Stepwise substitutions in an antibody Fv against a DUF1902 protein

The target is a DUF1902 domain-containing protein from Methylobacteriaceae.

Target sequence: MSHPITVRCGWDQAAGLYVVRDSEVPGLVGEAPTMQDLMCRLPGLIRDRLGLAPDAAIDVFIERVAR

Starting Fv, numbered sequentially along each chain: VH: EVQLVESGGGLVQPDGSLRLSCAVSGYTDPFIHIINWIRQTPGKGLEWVASVWPGGFRAYNPSVKGRITISRDGSKNTFYLQMNSLRAEDTAVYYCAKNSDIGGTFPLDVWGQGTLVTVSS VL: DIQLTQSPSSLSASVGDRVTITCRASKSFDDEPRNYNNWYQQKPGRAPKLLIYATSYLASGVPSRFSGSGSGTDFTLTISSLQPEDFATYYCQQDDFPPYTFGQGTKVEIK

Co-folded model of the target and the binder:
């Protein structure tokens, strides 16, 4: 069983967006107006960064962090 | 109309394993629904455990780190909660529940009846 | 994690009473929007039932005596005229940010 990937997200006040601030996926960036929208985008972003197949399962912990 | 039916609960020994099932009917488009496992105990109330998002994205509560995985049958109509290394605090009624993709909200609008997991102490 | 605290934890009321239950979220990030608060009703031996979503919208089939309001860290559920079938436990829930969390519940009992 693979370990879930930790992705740390927070609110960027200046941009008015939730953003990826840090993660176990090197170079992962992403943003969205709501955290629910960001959750919808994250699978594709992670698969692209890791070179995974389009249907590869991704297990995550999402952590809330301050600016 | 979407309906969810849980099964697989029962009595299990500490450090044991159990797989819960959530059978979904009336589900015509799995890509717009998120399936959740929620558990309920007298001490901790309602607790979100895990979700399967469209496209194979699976999110977990850190409180179940390393012991619980959520998955989906290749047929897309049955969802599983695999529970390992069970402890007394895992004793709960386990519900599966669906939220709708209604703009920026994910209310749990359909719930199953629940299945009881008892971990003997 | 965002913790939700409901007030009161329990209350006794009579049929016809107006009932208000509050839900307060922990760790107000002054700048972070918080727009997603849901309410559920649960009767003994049954699964929770969705009442209110997105703070103030009634779920399908929910009587208009139920209403929700709030913003920021403070949310309310109001029952304008309590009916016999409304004696239950009520839970608030945030779905703004995982892990998604529920309030501890408010039990509404017959006076």
């Amino acid at each position: 069983m693979s370990h879930p990937i930790t992705v740390r997200c927070g609110w960027d006040q200046a941009a008015g967006l939730y953003v990826v601030r840090d993660s176990e996926v090197p170079g992962l960036v992403g943003e969205a107006p709501t955290m629910q929208d960001l959750m919808c985008r994250l699978p594709g972003l992670i698969r692209d960064r890791l070179g995974l197949a389009p249907d590869a399962a991704i297990d995550v912990f999402i952590e809330r962090v301050a600016r | 109309e979407v309906q969810l039916v849980e099964s697989g609960g029962g009595l299990v020994q500490p450090d044991g394993s159990l797989r819960l099932s959530c059978a979904v009917s009336g589900y015509t488009d799995p890509f717009i629904h998120i399936i959740n496992w929620i558990r309920q105990t007298p001490g901790k109330g309602l607790e979100w455990v895990a979700s399967v998002w469209p496209g194979g994205f699976r999110a977990y509560n850190p409180s179940v780190k390393g012991r619980i995985t959520i998955s989906r049958d290749g047929s897309k109509n049955t969802f599983y909660l695999q529970m390992n290394s069970l402890r007394a605090e895992d004793t709960a009624v386990y519900y599966c529940a669906k939220n709708s993709d209604i703009g920026g909200t994910f209310p749990l609008d359909v719930w199953g009846q629940g299945t009881l997991v008892t971990v003997s102490s | 994690d965002i913790q939700l605290t409901q007030s009161p934890s329990s209350l006794s009321a009579s049929v016809g009473d107006r009932v208000t239950i509050t839900c307060r979220a922990s760790k107000s990030f002054d700048d972070e929007p918080r727009n997603y608060n849901n309410w559920y009703q649960q009767k003994p031996g049954r699964a929770p039932k969705l009442l209110i979503y997105a703070t103030s919208y009634l779920a399908s089939g929910v009587p208009s005596r139920f209403s929700g309001s709030g913003s920021g860290t403070d949310f309310t559920l109001t029952i304008s005229s309590l009916q016999p079938e409304d004696f239950a436990t009520y839970y608030c829930q945030q779905d703004d940010f995982p892990p998604y969390t529920f309030g501890q519940g408010t039990k509404v009992e017959i006076k």

Nothing here was measured: all structures and binding effects are computational predictions.

The first step was light-chain E32F in CDR-L1, and predicted binding worsened. Glu32 had rested against target Trp11 and Tyr18, with a hydrogen bond to Tyr18 and a salt bridge to target Arg64. Phenylalanine touched all three but could form neither polar interaction. Light-chain Asp96 picked up a hydrogen bond to Tyr18, apparently too little to compensate, and the starting design remained the current lead.

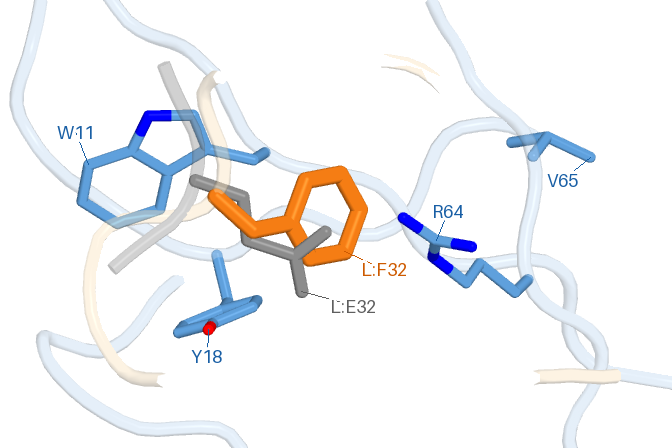
Light-chain E32F near target Trp11, Tyr18 and Arg64, with the old side chain gray, the new one orange and target residues blue. These views use one predicted model apiece and draw its polar contacts as dashes; only those that persist from model to model count as bonds in the text.

Relative to the current lead, heavy-chain Y60S in CDR-H2 was predicted to bind far worse. Tyr60 had contacted target Pro4, Asp59 and Phe61, hydrogen-bonded to Asp59 and paired its backbone with target Val60. Serine only grazed Phe61. The pose shifted, and heavy-chain Gly56 lost its backbone bond to target Ile58, suggesting that the large ring helped hold the loop against the target's strand.

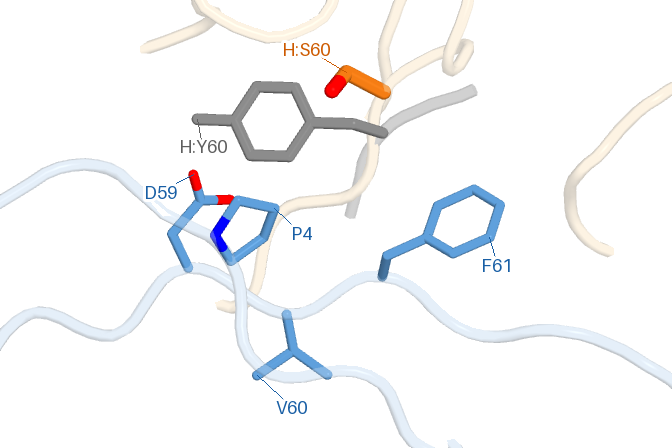
Heavy-chain Y60S with target Pro4, Asp59, Val60 and Phe61.

Heavy-chain F57Q, in the same loop, was computed to be strongly affinity-reducing. Phe57 had filled a hydrophobic patch between a helix and a strand, formed by target Met39, Leu42, Pro43, Ile58 and Val60. Glutamine hydrogen-bonded to the Met39 backbone but otherwise touched only Pro43, and neighboring binder residues lost contacts too. One polar bond was probably a poor trade for that much nonpolar surface.

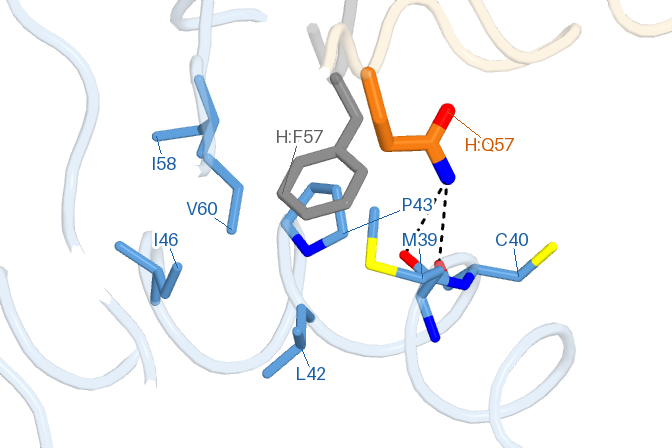
Heavy-chain F57Q with target Met39, Leu42, Pro43, Ile58 and Val60.

Following heavy-chain G56V with light-chain F97E, the Fv was expected to bind much more weakly, and it could not be placed reliably on the target. Gly56 had made a backbone bond to target Ile58, while Phe97 in CDR-L3 had touched target Cys9, Tyr18, Met35, Ile62, Glu63 and Arg64. A branched valine might strain the loop, and a carboxylate might suit that largely nonpolar site poorly, but the two effects could not be separated.

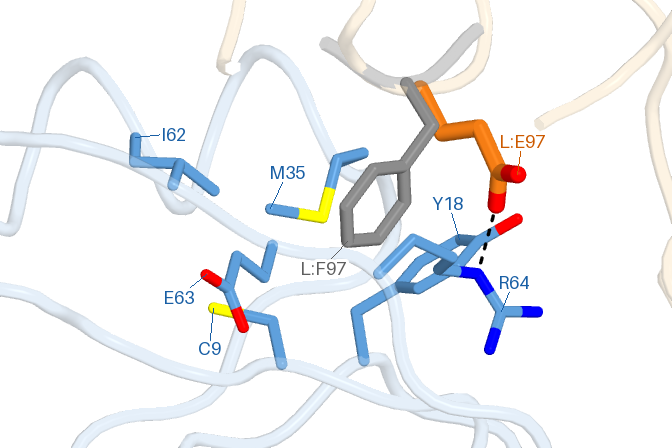
Light-chain F97E with target Cys9, Tyr18, Met35, Ile62, Glu63 and Arg64.

With heavy-chain R58K in CDR-H2, predicted binding worsened sharply. Lysine preserved both arginine's salt bridge to target Asp59 and the backbone bonds to target Ile58 and Val60. Elsewhere, heavy-chain Trp53 lost target Cys40 and heavy-chain Thr69 lost target Met1. Arginine's broad guanidinium group may fit better here, but the contacts do not explain so large a drop.

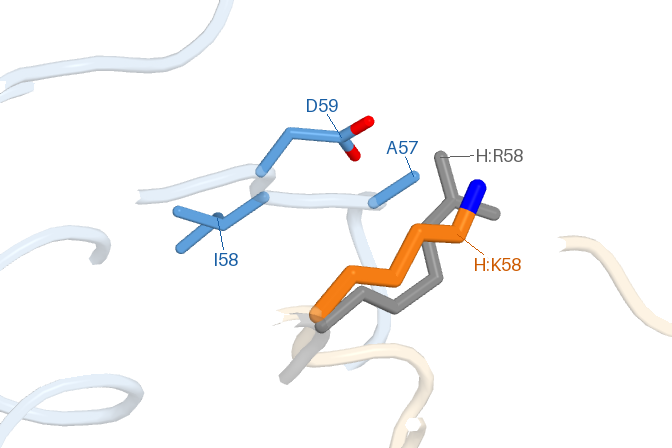
Heavy-chain R58K with target Ala57, Ile58 and Asp59.

Light-chain P33L in CDR-L1 was modelled as binding worse than the current lead. Pro33 had lain against target Trp11, whereas leucine found no lasting contact. Light-chain Glu32 also lost its hold on target Tyr18, which hydrogen-bonded to light-chain Asp96 instead. Proline's rigidity probably helped position its neighbor.

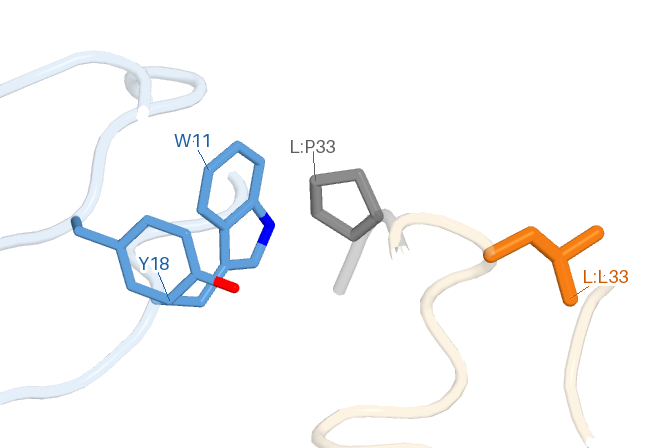
Light-chain P33L with target Trp11 and Tyr18.

The heavy-chain pair R58Y/F106N came out as strongly affinity-reducing in the prediction. Tyr58 kept the backbone pairing and touched target Ala57 and Asp59, but gave up the salt bridge. In CDR-H3, Asn106 hydrogen-bonded to target Gln36, which phenylalanine had only brushed. Losing arginine was the likelier cause, given the lysine result, although this step did not isolate it.

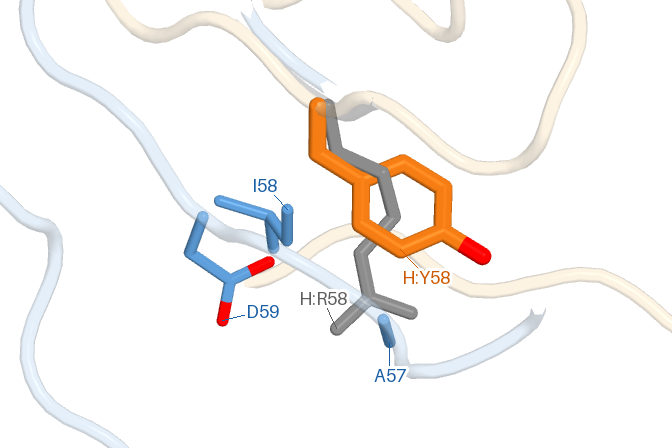
Heavy-chain R58Y with target Ala57, Ile58 and Asp59.

After heavy-chain W53F in CDR-H2, the Fv was predicted to bind more weakly. Trp53 had spanned Met39 and Cys40 on the target's helix, while phenylalanine reached only Met39. The larger indole seemed necessary to cover both.

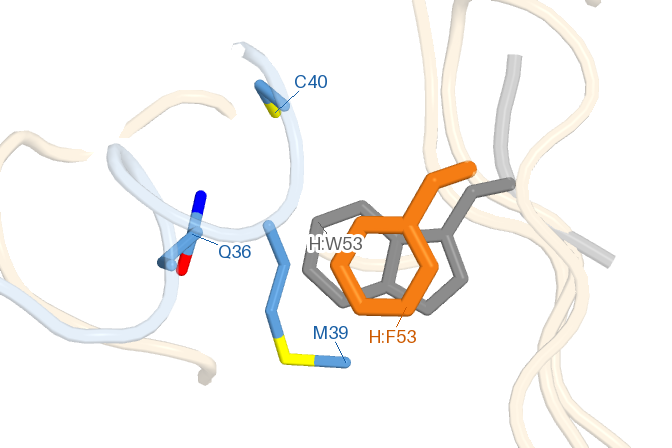
Heavy-chain W53F with target Gln36, Met39 and Cys40.

For light-chain E32Y, the computed verdict was worse binding. Tyrosine kept only target Trp11, losing glutamate's interactions with target Tyr18 and Arg64, and light-chain Asp31 slipped away from target Gln13. Both aromatic substitutions had removed the salt bridge, which suggests that the negative charge mattered more than extra ring surface.

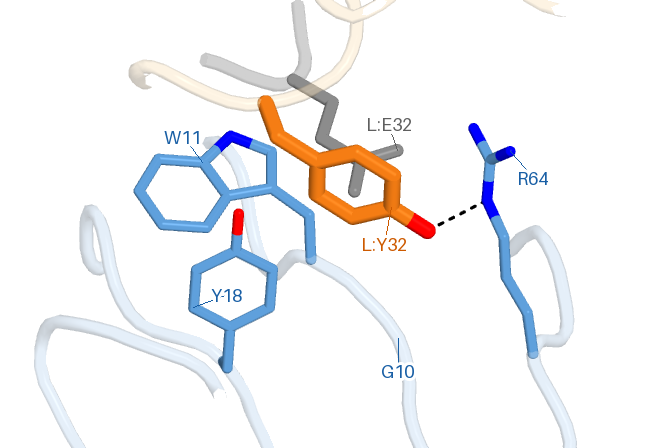
Light-chain E32Y with target Trp11, Tyr18 and Arg64.

Compared with the current lead, light-chain F29Y/F97D was expected to bind far worse, and no trustworthy pose emerged. Phe29 in CDR-L1 had leaned on target Arg64, and its substitution added just a hydroxyl. The larger chemical change put an acid at position 97, near target Met35, Ile62 and Glu63. Burying that charge could have been costly, but neither acid at 97 was tested alone.

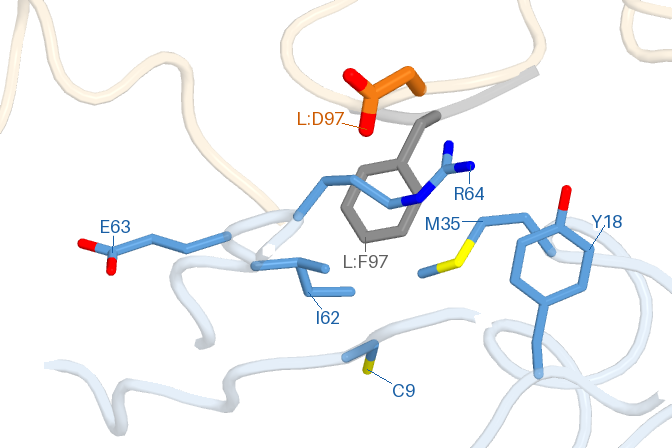
Light-chain F97D with target Cys9, Tyr18, Met35, Ile62, Glu63 and Arg64.

Heavy-chain A59V with light-chain D30I was computed to be affinity-enhancing. Ala59 in CDR-H2 had hardly reached target Met39 and Val60, whereas valine sat against both, extending the hydrophobic contact made by heavy-chain Phe57. Position 30 in CDR-L1 had no consistent target contact before or after. Valine filling a gap is the more visible explanation, though an indirect contribution from Ile30 is possible. Both substitutions were carried forward as the current lead.

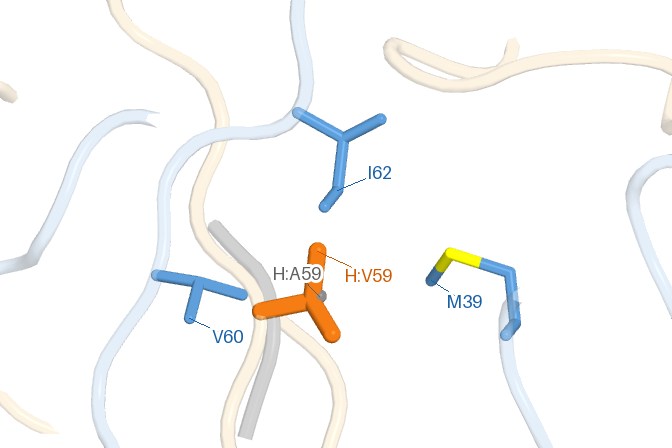
Heavy-chain A59V with target Met39, Val60 and Ile62.

Following heavy-chain G56N, the Fv was predicted to bind more strongly. Asparagine kept glycine's backbone bond to target Ile58, added a hydrogen bond to the backbone of target Asp55 and contacted target Ala56 and Ala57. Heavy-chain Arg58 also gained contact with Ala57. Asparagine tolerates many of glycine's backbone conformations, unlike the valine tried earlier, so it may have reached this target loop without straining CDR-H2. This design became the current lead.

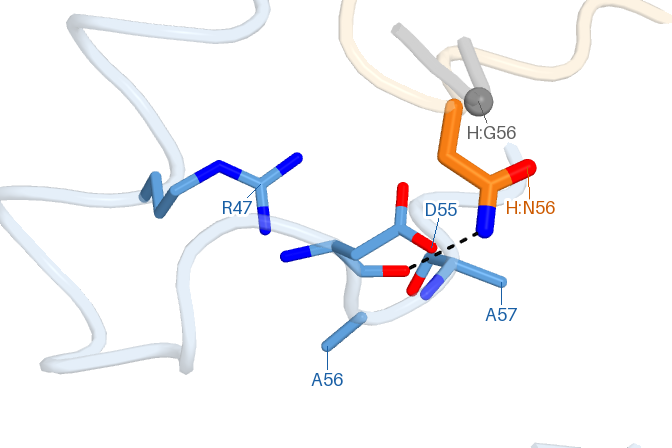
Heavy-chain G56N with target Arg47, Asp55, Ala56 and Ala57.

With heavy-chain F106Y and light-chain Y36F, predicted binding held steady. Phe106 by now rested against target Gln36, and tyrosine did the same, with no new bond from its hydroxyl. Light-chain position 36 had no persistent target contact in either form. The current lead was kept.

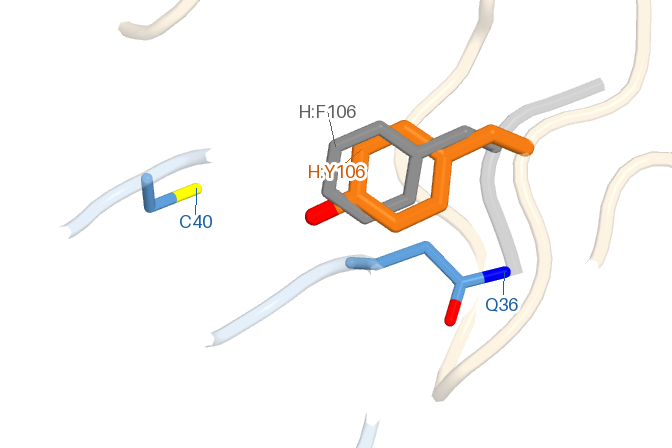
Heavy-chain F106Y with target Gln36 and Cys40.

Heavy-chain F106M was modelled as binding about as well as the current lead, and was not adopted. Methionine took over the contact with target Gln36, so this modest interaction did not appear to require a ring.

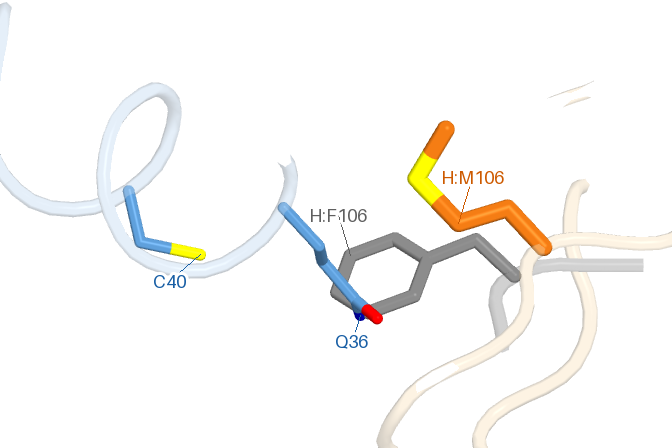
Heavy-chain F106M with target Gln36 and Cys40.

Light-chain D95E/F97G in CDR-L3 was computed to be roughly affinity-neutral. Glu95 lost the backbone hydrogen bond that Asp95 had made to target Gln36, and glycine gave up all of Phe97's side-chain packing. In exchange, the backbones of light-chain Asp96, Gly97 and Pro98 hydrogen-bonded to target Arg64, and heavy-chain Phe57 reached target Ile46. The loop seemed to have found another way to engage the target, so Phe97 was replaceable in this combination. The current lead stayed unchanged.

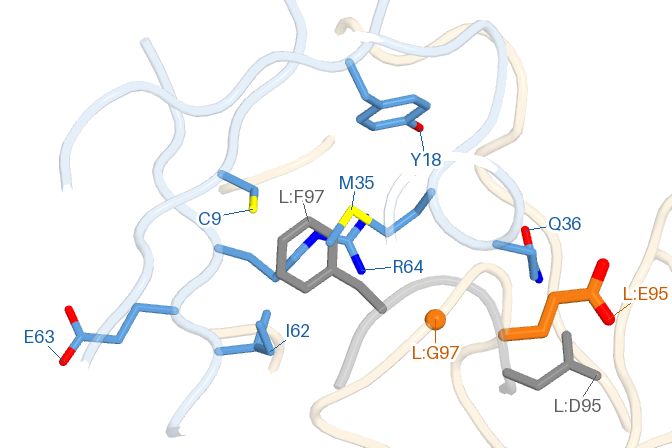
Light-chain D95E/F97G with target Tyr18, Met35, Gln36, Ile62 and Arg64.

After light-chain D31Y in CDR-L1, the Fv was expected to bind about as strongly as before. Asp31 had made a backbone hydrogen bond to target Trp11 and touched target Gln13, while tyrosine only skimmed both. Those contacts apparently contributed little, and the substitution was not kept.

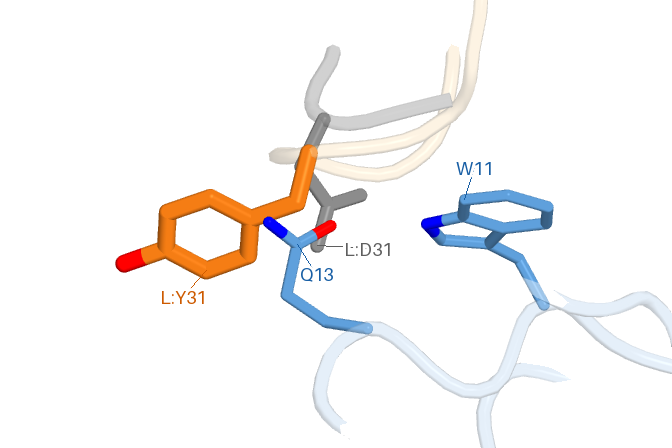
Light-chain D31Y with target Trp11 and Gln13.

The best design overall carried heavy-chain G56N/A59V and light-chain D30I. It was predicted to bind far better than the starting Fv, with a confidently modelled interface that also included a salt bridge from heavy-chain framework Arg72 to target Asp55.

Final Fv: VH: EVQLVESGGGLVQPDGSLRLSCAVSGYTDPFIHIINWIRQTPGKGLEWVASVWPGNFRVYNPSVKGRITISRDGSKNTFYLQMNSLRAEDTAVYYCAKNSDIGGTFPLDVWGQGTLVTVSS VL: DIQLTQSPSSLSASVGDRVTITCRASKSFIDEPRNYNNWYQQKPGRAPKLLIYATSYLASGVPSRFSGSGSGTDFTLTISSLQPEDFATYYCQQDDFPPYTFGQGTKVEIK

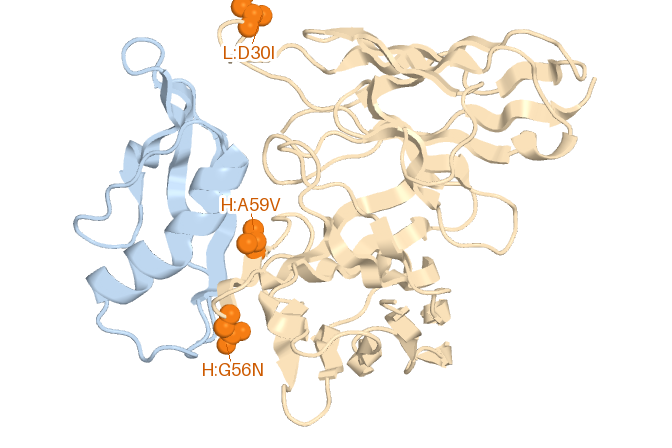
The whole final complex, with the target pale blue, the binder pale orange and side chains that differ from the start as orange spheres.

The predictions favor a binder whose CDR-H2 pairs its backbone with target Ile58 and Val60 while covering the hydrophobic surface around target Met39. On the heavy chain, that means large aromatics at Trp53, Phe57 and Tyr60, arginine at 58 facing target Asp59, and asparagine at 56 reaching the target's Asp55 loop. A compact hydrophobe such as Val59 also looks useful, though it was only tested alongside light-chain Ile30. On the light chain, they favor Glu32 beside target Arg64 and Pro33 against target Trp11. Light-chain Phe97 offers broad packing, although glycine paired with Glu95 did about as well, and heavy-chain 106 and light-chain 31 allow some variation.

The predictions argue against shrinking the CDR-H2 aromatics or making them polar, replacing heavy-chain Arg58 even with lysine, and trading light-chain Glu32 for a ring or Pro33 for leucine. Acids at light-chain 97 and valine at heavy-chain 56 are also suspect, though the evidence against them came only from paired substitutions.